The nanobody in this run covered an alanine-rich surface on a RidA family protein from an unclassified Streptomyces, formed by two helical stretches and nearby loops. Alanine offers little more than a methyl group, so much of this surface was low and nonpolar, with a few charged side chains among the alanines.

Target sequence: MSDRITRINPRGLHETPGYHHITVVEAGRTAYLAGQCPLDEAGTVVGRGDHAAQAARVAANSLIALAAVGARPEDVVRSVIYVVSERTPVLSAVWKAFNASPLGPAFSTASTLLGVAQLGFTGQLVELDLTVALPA

Starting nanobody: QVQLQESGGGLVQPGGSLRLSCAASGSISKMDELGWYRQPPGKQREWVATILKDGLIVYADSVKGRFAISRDNAKNTVYLQMNDLKPEDTAVYYCNALYGFDASWGQGTQVTVSS

Modelled complex:
Amino acid sequence: MSDRITRINPRGLHETPGYHHITVVEAGRTAYLAGQCPLDEAGTVVGRGDHAAQAARVAANSLIALAAVGARPEDVVRSVIYVVSERTPVLSAVWKAFNASPLGPAFSTASTLLGVAQLGFTGQLVELDLTVALPA
Amino acid sequence: QVQLQESGGGLVQPGGSLRLSCAASGSISKMDELGWYRQPPGKQREWVATILKDGLIVYADSVKGRFAISRDNAKNTVYLQMNDLKPEDTAVYYCNALYGFDASWGQGTQVTVSS
């Protein structure tokens, strides 16, 4: 564990499916990643109509972004997952896919999972917002 | 679910090379993600490399520049070319495939890097 990051599940709150209720970060450099979208390098949405394919691309794009600042998924201190769907089984499947991906440790932190009506790119079904405590 | 079988592991000296293969029982062209993981002795399984359906490839920092993932859709086979092998690369190597939200895993192949 980084000296800067403490994750806490206090008594009196529900058992989580992997995230922590509280993540505490000591002073240091913080990176705020732009929302990661299922776009290729040309800016085209991949996997139209396909939540699983889009989750896979978002996870891979997030790994590229983390590597660019010398961070690992374990250095993520906040994650927000946006899913275009009104159906909780779809949200749950996207949560499970992210946790099973190489990005999985990023979801042990304070995390939020949302169903939304639309995202910013036409055909986009998944977006991931990460905050990172940079290593020294 | 597709069945996966790894091969190509073995003993190799530091600095050596190996090529791992992962044969799939069905089409890999439609898989959302194909990847390699490894489990070092006494440690948890860790991610090595991923190739997505659209061709994007990402690597773990520890293998970047030394390992190369590839696929041959006609042969339904995923490869991991491992160069400049180090003792810390010693592990059981597993391939996996994701389609939709379903994951398939191979049984693994042992790679041992020792002088």
């Amino acid at each position: 564990m980084s000296d800067r990051i403490t994750r806490i599940n206090p008594r009196g709150l529900h058992e989580t499916p992997g995230y922590h209720h509280i993540t505490v970060v000591e002073a240091g450099r913080t990176a705020y990643l732009a929302g990661q979208c299922p776009l290729d390098e040309a800016g085209t949405v991949v996997g139209r109509g396909d939540h699983a394919a889009q989750a896979a691309r978002v996870a891979a794009n997030s790994l590229i972004a983390l590597a660019a600042v010398g961070a690992r998924p374990e250095d993520v201190v906040r994650s927000v997952i946006y899913v275009v769907s009104e159906r909780t089984p779809v949200l749950s499947a996207v949560w499970k896919a992210f946790n099973a991906s190489p990005l999985g440790p990023a979801f042990s932190t304070a995390s939020t999972l949302l169903g939304v009506a639309q995202l910013g790119f036409t055909g986009q079904l998944v977006e991931l917002d990460l905050t990172v405590a940079l290593p020294a | 679910q597709v069945q996966l079988q790894e091969s190509g592991g073995g003993l190799v000296q530091p600095g050596g090379s190996l090529r791992l293969s992962c044969a799939a029982s069905g089409s890999i062209s439609k898989m959302d993600e194909l990847g390699w993981y490894r489990q070092p002795p006494g440690k948890q399984r860790e991610w090595v490399a991923t190739i997505l359906k659209d061709g994007l490839i990402v690597y773990a920092d520890s293998v970047k520049g030394r390992f190369a993932i590839s696929r041959d859709n006609a042969k339904n086979t995923v490869y991991l070319q491992m160069n400049d092998l180090k003792p810390e690369d010693t592990a059981v190597y597993y391939c996996n495939a994701l389609y939709g939200f379903d994951a398939s895993w191979g049984q693994g192949t042992q790679v041992t890097v020792s002088s």

Every structure and outcome here was computed, and none was measured. Numbering runs sequentially along each chain and follows no antibody scheme.

In the starting model, the binder's CDR2 lay along one target helix: L52, L56 and V58 covered target A56, R57, A60 and I64, and D54 formed a salt bridge with R57. Framework W47 met target L63 and P102, while F101 in CDR3 reached both helices. At each step, a script made two swaps in the parent sequence, meaning the best design so far. Swaps always refer to the binder.

## Step 1: D54Y and V58I

Binder D54 held the salt bridge to target R57, and V58 rested against target I64. Given these swaps, predicted binding dropped sharply. The model could not place the variant reliably. Losing the charge pair is a plausible cause, though the bulkier isoleucine may have contributed.

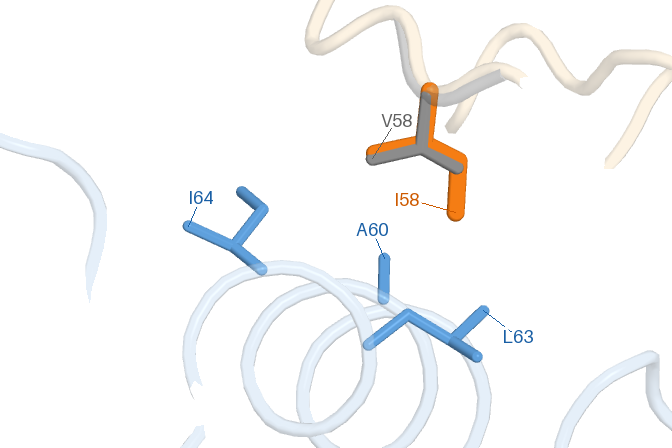
V58I overlaid on the parent's pose near target A60, L63 and I64, with the old side chain gray, the new one orange and target residues blue. Only one of the repeated predictions is pictured each time, with dashes for its possible hydrogen bonds; a bond that most other predictions lack is treated as absent in the text.

## Step 2: E33Y and L98Y

Binder E33, in CDR1, only grazed target A56 and P102, and L98, in CDR3, had no lasting contact. With the two tyrosines, the design was predicted to rank far above the parent sequence, and both were carried forward.

Y33 settled against target A56, which binder L52 let go, and Y98 reached target A97. Broad rings probably suit these exposed methyl groups, and a nonpolar patch has little to offer a glutamate. The gain belonged to the pair.

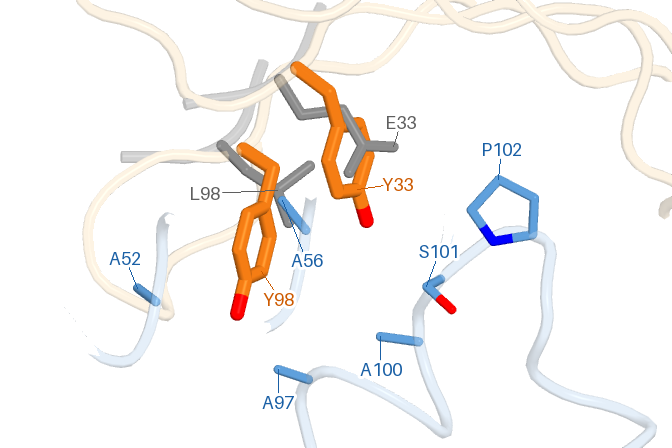
E33Y and L98Y with target A56, A97, A100 and P102.

## Step 3: D32G and L56I

Binder D32 touched target A53 and sat near the like charge of target D50, while L56 lay across target R57 and I64. The prediction was a much worse binder, with no trustworthy pose. Any relief from charge repulsion was apparently outweighed, perhaps because glycine loosened CDR1 or isoleucine branched too close to the backbone.

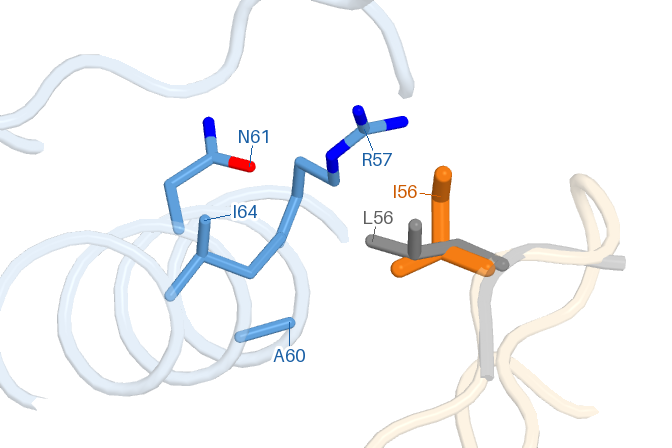
L56I beside target R57, A60, N61 and I64.

## Step 4: V58Y and F101M

Binder V58 touched target I64, and F101 spanned target H51, A52, A93, V94 and A97. The model flagged a possible large loss of affinity. No dependable pose emerged. Tyrosine may have been too big for the valine's place, but its effect could not be separated from the methionine's.

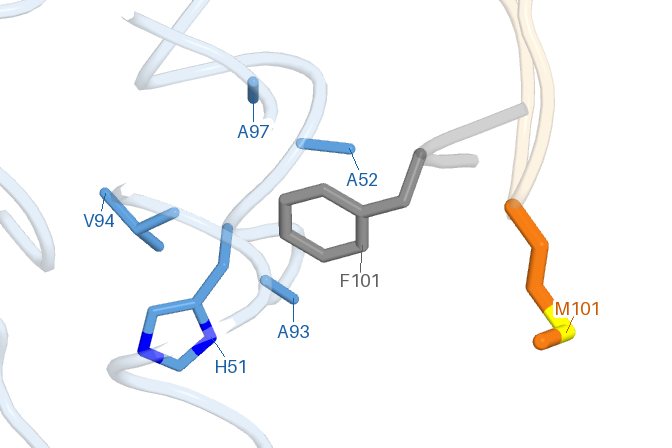
F101M overlaid on the parent's pose near target H51, A52, A93 and A97.

## Step 5: T50R and Y98A

Binder T50, in CDR2, brushed target P102, and Y98 covered target A97. Predicted binding fell steeply, and the variant's placement was uncertain. Alanine probably could not reach as the ring had, while arginine put a long, charged chain beside an uncharged loop.

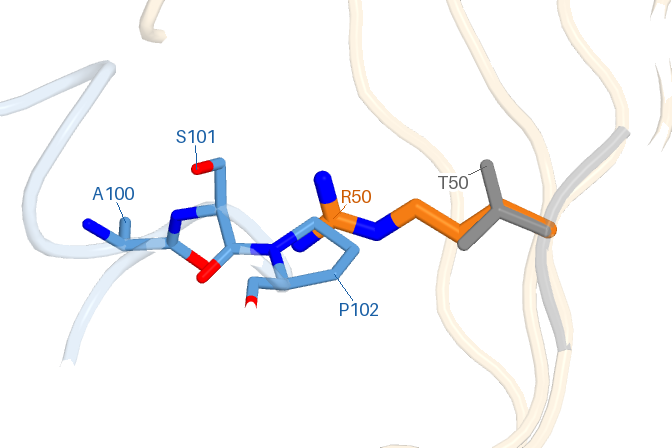
T50R overlaid on the parent's pose beside target A100, S101 and P102.

## Step 6: T50D and F101V

Binder T50 had only its light touch on target P102, while F101 bridged the target's helices. With these swaps, the design was expected to rank far below the parent sequence. It found no convincing pose. Both charges had now fared badly at binder position 50, hinting that charge is unwelcome there, though each came with a second swap.

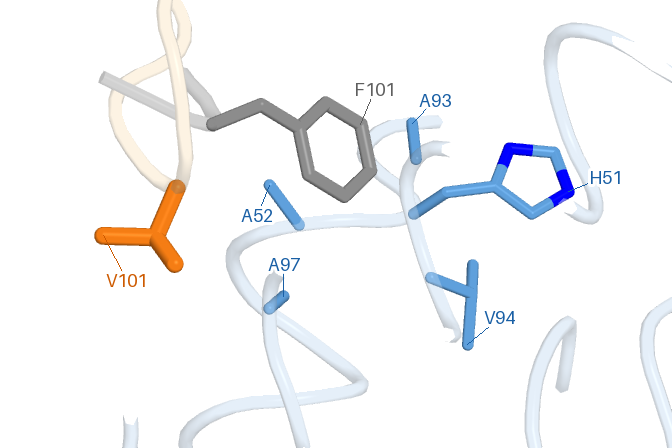
F101V among target H51, A52, A93, V94 and A97.

## Step 7: Y33H and L52N

Binder Y33 lay on target A56, and L52 on target R57 and A60. The computed verdict was a far weaker binder, and the model could not settle on a complex. Both replacements were smaller or more polar, likely a poor trade over the target's alanines.

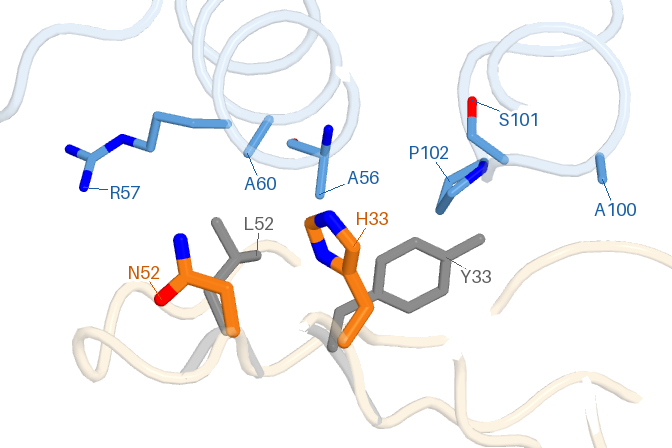
Y33H and L52N overlaid on the parent's pose near target A56, R57 and A60.

## Step 8: Y33S and Y98K

The binder's two tyrosines covered target A56 and A97. Replacing them raised a flag for a major predicted loss of affinity.

S33 made no persistent contact, and binder L52 returned to target A56. K98 hydrogen-bonded to the backbone of target A100, but that bond apparently could not make up for two missing rings.

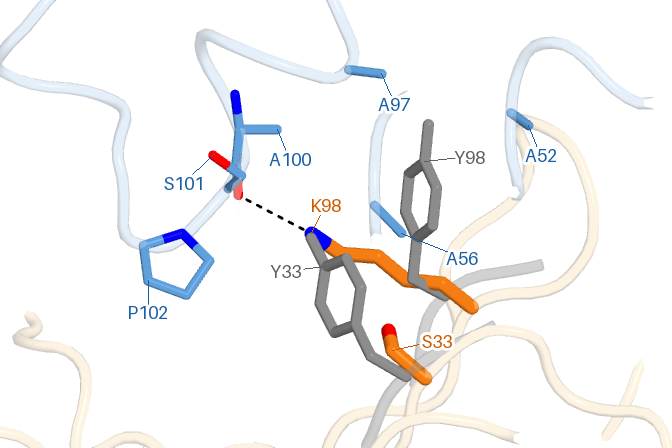
Y33S and Y98K with target A56, A97 and A100.

## Step 9: L52A and F101Y

Binder L52 leaned on target R57 and A60, and F101 sat among target residues including A52, A93 and V94. Modelled binding declined heavily, leaving no credible pose. Trimming the leucine may have opened a gap against the helix, and the tyrosine's hydroxyl may have lacked a partner.

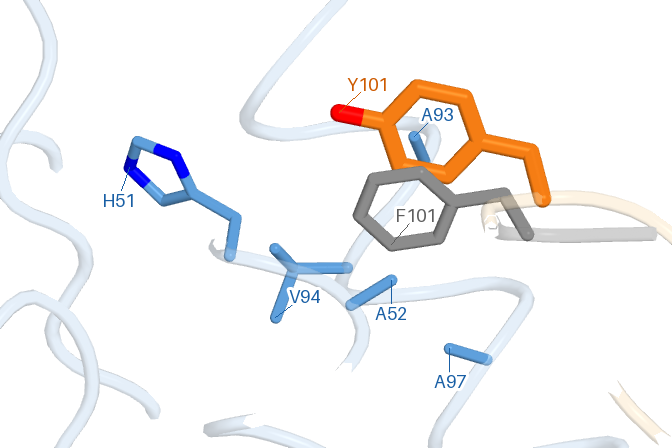
F101Y overlaid on the parent's pose near target H51, A52, A93 and V94.

## Step 10: L56F and Y98R

Binder L56 touched target R57 and I64, and Y98 touched target A97. The prediction placed this variant well below the parent sequence.

F56 kept the leucine's contacts and added target A60, but R98 only skimmed target A100. Binder L52 traded target A60 for A56, and F101 lost target H51 and V94. With contacts thinning around CDR3, the arginine was the likelier culprit.

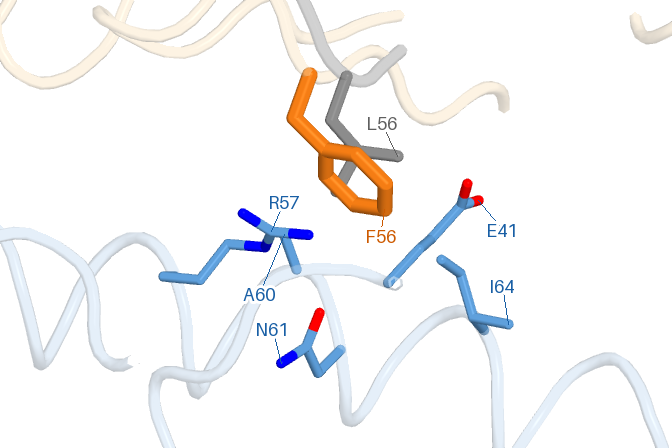
L56F beside target R57, A60, N61 and I64.

## Step 11: V58L and F101S

Binder V58 met target I64, while F101 covered target residues on both helices. The forecast was essentially no change in binding, and the parent sequence stayed.

S101 on the binder made only faint contact with target A93 and K96. However, L58 spread over target A60, L63 and I64, and Y33 gained a hydrogen bond to the target's A97 backbone, although binder W47 and L56 lost some contact. Gains and losses may have cancelled, which suggested that the phenylalanine was replaceable.

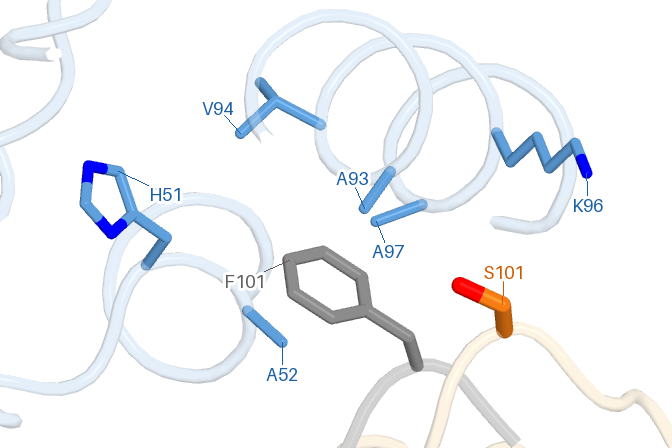
F101S near target A52, A93, K96 and A97.

## Step 12: D32N and Y98T

Binder D32 touched target A53 close to the negative target D50, and Y98 rested on target A97. The model pointed to a possible loss of affinity, milder than the earlier ones.

N32 removed the like-charge pairing but only grazed target A52, A53 and A56, and T98 held no contact. Lost packing probably cost more than neutralizing the aspartate returned.

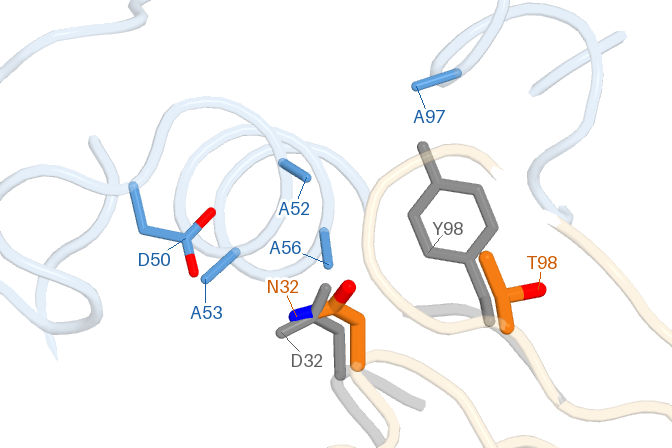
D32N and Y98T with target D50, A53 and A97.

## Step 13: G100P and F101W

In CDR3, binder G100 brushed target A52, and F101 lay between the target's helices. Given these swaps, predicted binding dropped.

P100 pressed against target A52, and W101 kept target A52, A93 and A97 but missed H51 and V94. Binder Y33 again bonded to the target's A97 backbone. The contacts did not clearly explain the loss, though proline may have constrained the loop.

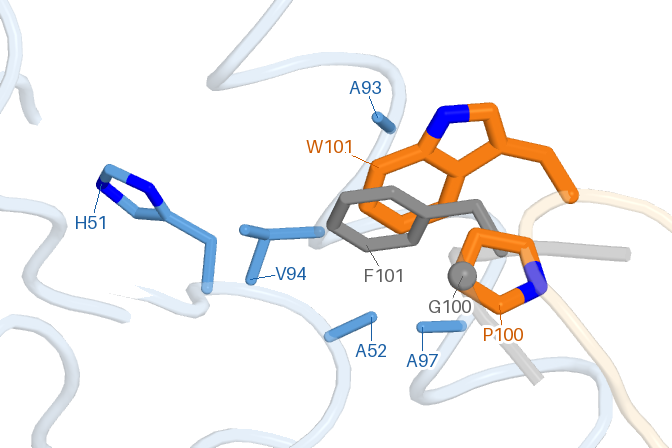
G100P and F101W near target A52, A93 and A97.

## Step 14: K53R and L56F

Binder K53, in CDR2, had no regular partner, and L56 lay on target R57 and I64. With these swaps, the design was predicted to outrank the parent sequence, and both were kept.

R53 formed a salt bridge with target D50, while binder D32 moved away from that aspartate. F56 covered target R57, A60 and I64, and Y33 gained target A97 and A100, including the A97 backbone bond. Arginine's broad charged tip probably suited the carboxylate. L56F had also appeared in step 10, strengthening the suspicion that Y98R caused that loss.

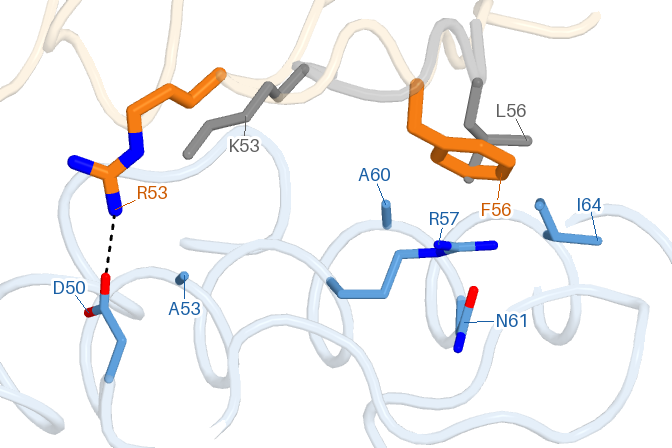
K53R and L56F with target D50, R57, A60 and I64.

## Step 15: F101E and A103L

In the new parent sequence, binder F101 lay against target A93 and K96, and A103, also in CDR3, had no stable contact. The prediction was a better binder, and this pair was carried forward too.

E101 kept both contacts and added a salt bridge to target K96, while L103 reached target A100. With a lysine now its neighbor, an acid made chemical sense at binder position 101, and leucine supplied reach that alanine lacked. Either swap could have driven the gain.

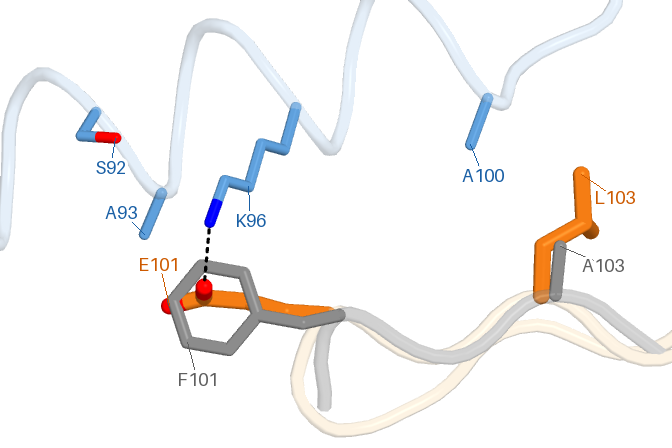
F101E and A103L beside target A93, K96 and A100.

## Step 16: Y33M and F56Y

Binder Y33 now touched target A56, A97, A100 and S101 and bonded to the A97 backbone. F56 covered target R57, A60 and I64. The flag here was for a severe predicted loss of affinity.

The pose shifted. M33 moved to target A59, A60 and P102, Y56 kept only target R57, and binder R53 lost its salt bridge. Framework Q44 found target R72, apparently without compensating. Losing the tyrosine's anchoring bond may have let the nanobody slide, though the new hydroxyl on binder residue 56 could also have been responsible.

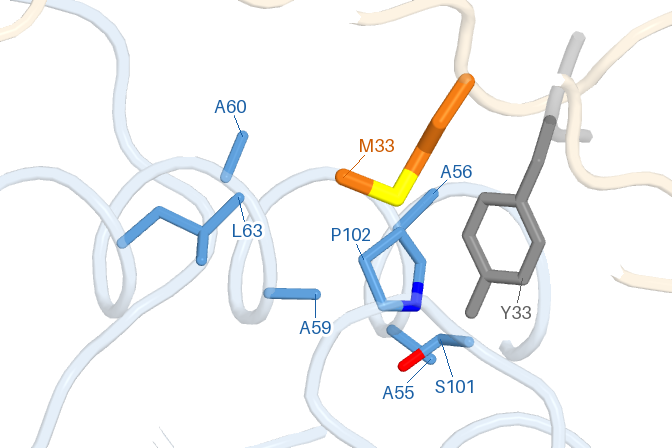
Y33M near target A56, A59, A60 and P102.

## Step 17: Y33I and Y98R

Both binder tyrosines hydrogen-bonded to the backbone of target A97 and touched target A97 and A100. Given these swaps, computed binding fell a long way.

I33 touched target A56, S101 and P102, and R98 still lay on target A97 and A100, but both backbone bonds were gone. Contact alone apparently could not replace a ring tipped with a hydroxyl.

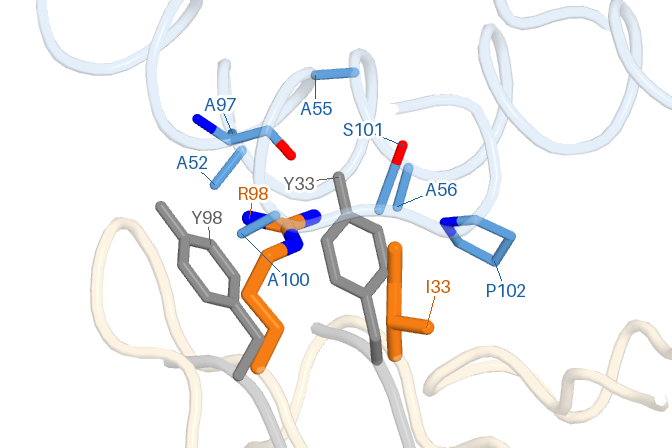
Y33I and Y98R with target A56, A97, A100 and P102.

## What this target wants

The best design came from step 15 and carried E33Y, K53R, L56F, L98Y, F101E and A103L. It was predicted to bind far better than the start, with a confidently modelled interface.

Final nanobody: QVQLQESGGGLVQPGGSLRLSCAASGSISKMDYLGWYRQPPGKQREWVATILRDGFIVYADSVKGRFAISRDNAKNTVYLQMNDLKPEDTAVYYCNAYYGEDLSWGQGTQVTVSS

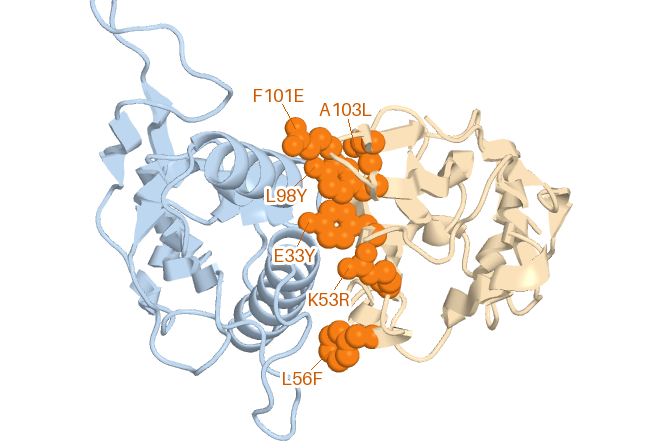
The final complex, with the target pale blue, the binder pale orange and side chains that differ from the start as orange spheres.

The predictions favored tyrosines at binder positions 33 and 98, covering target alanines and bonding to the target's A97 backbone. Every variant that replaced either one lost ground. Around them, the models favored nonpolar binder side chains: W47 on target L63 and P102, L52, F56 and V58 along the helix from target A56 to I64, and L103 on target A100. Charge worked where it had a partner, with binder R53 facing target D50 and binder E101 facing target K96. Binder D32 ended up near target D50 again, yet neither variant that removed its charge helped.

The predictions argued against losing either tyrosine, and more tentatively against charging binder position 50, shrinking binder L52 or replacing binder D54. Since all swaps came in pairs, each preference for a single position remains an inference.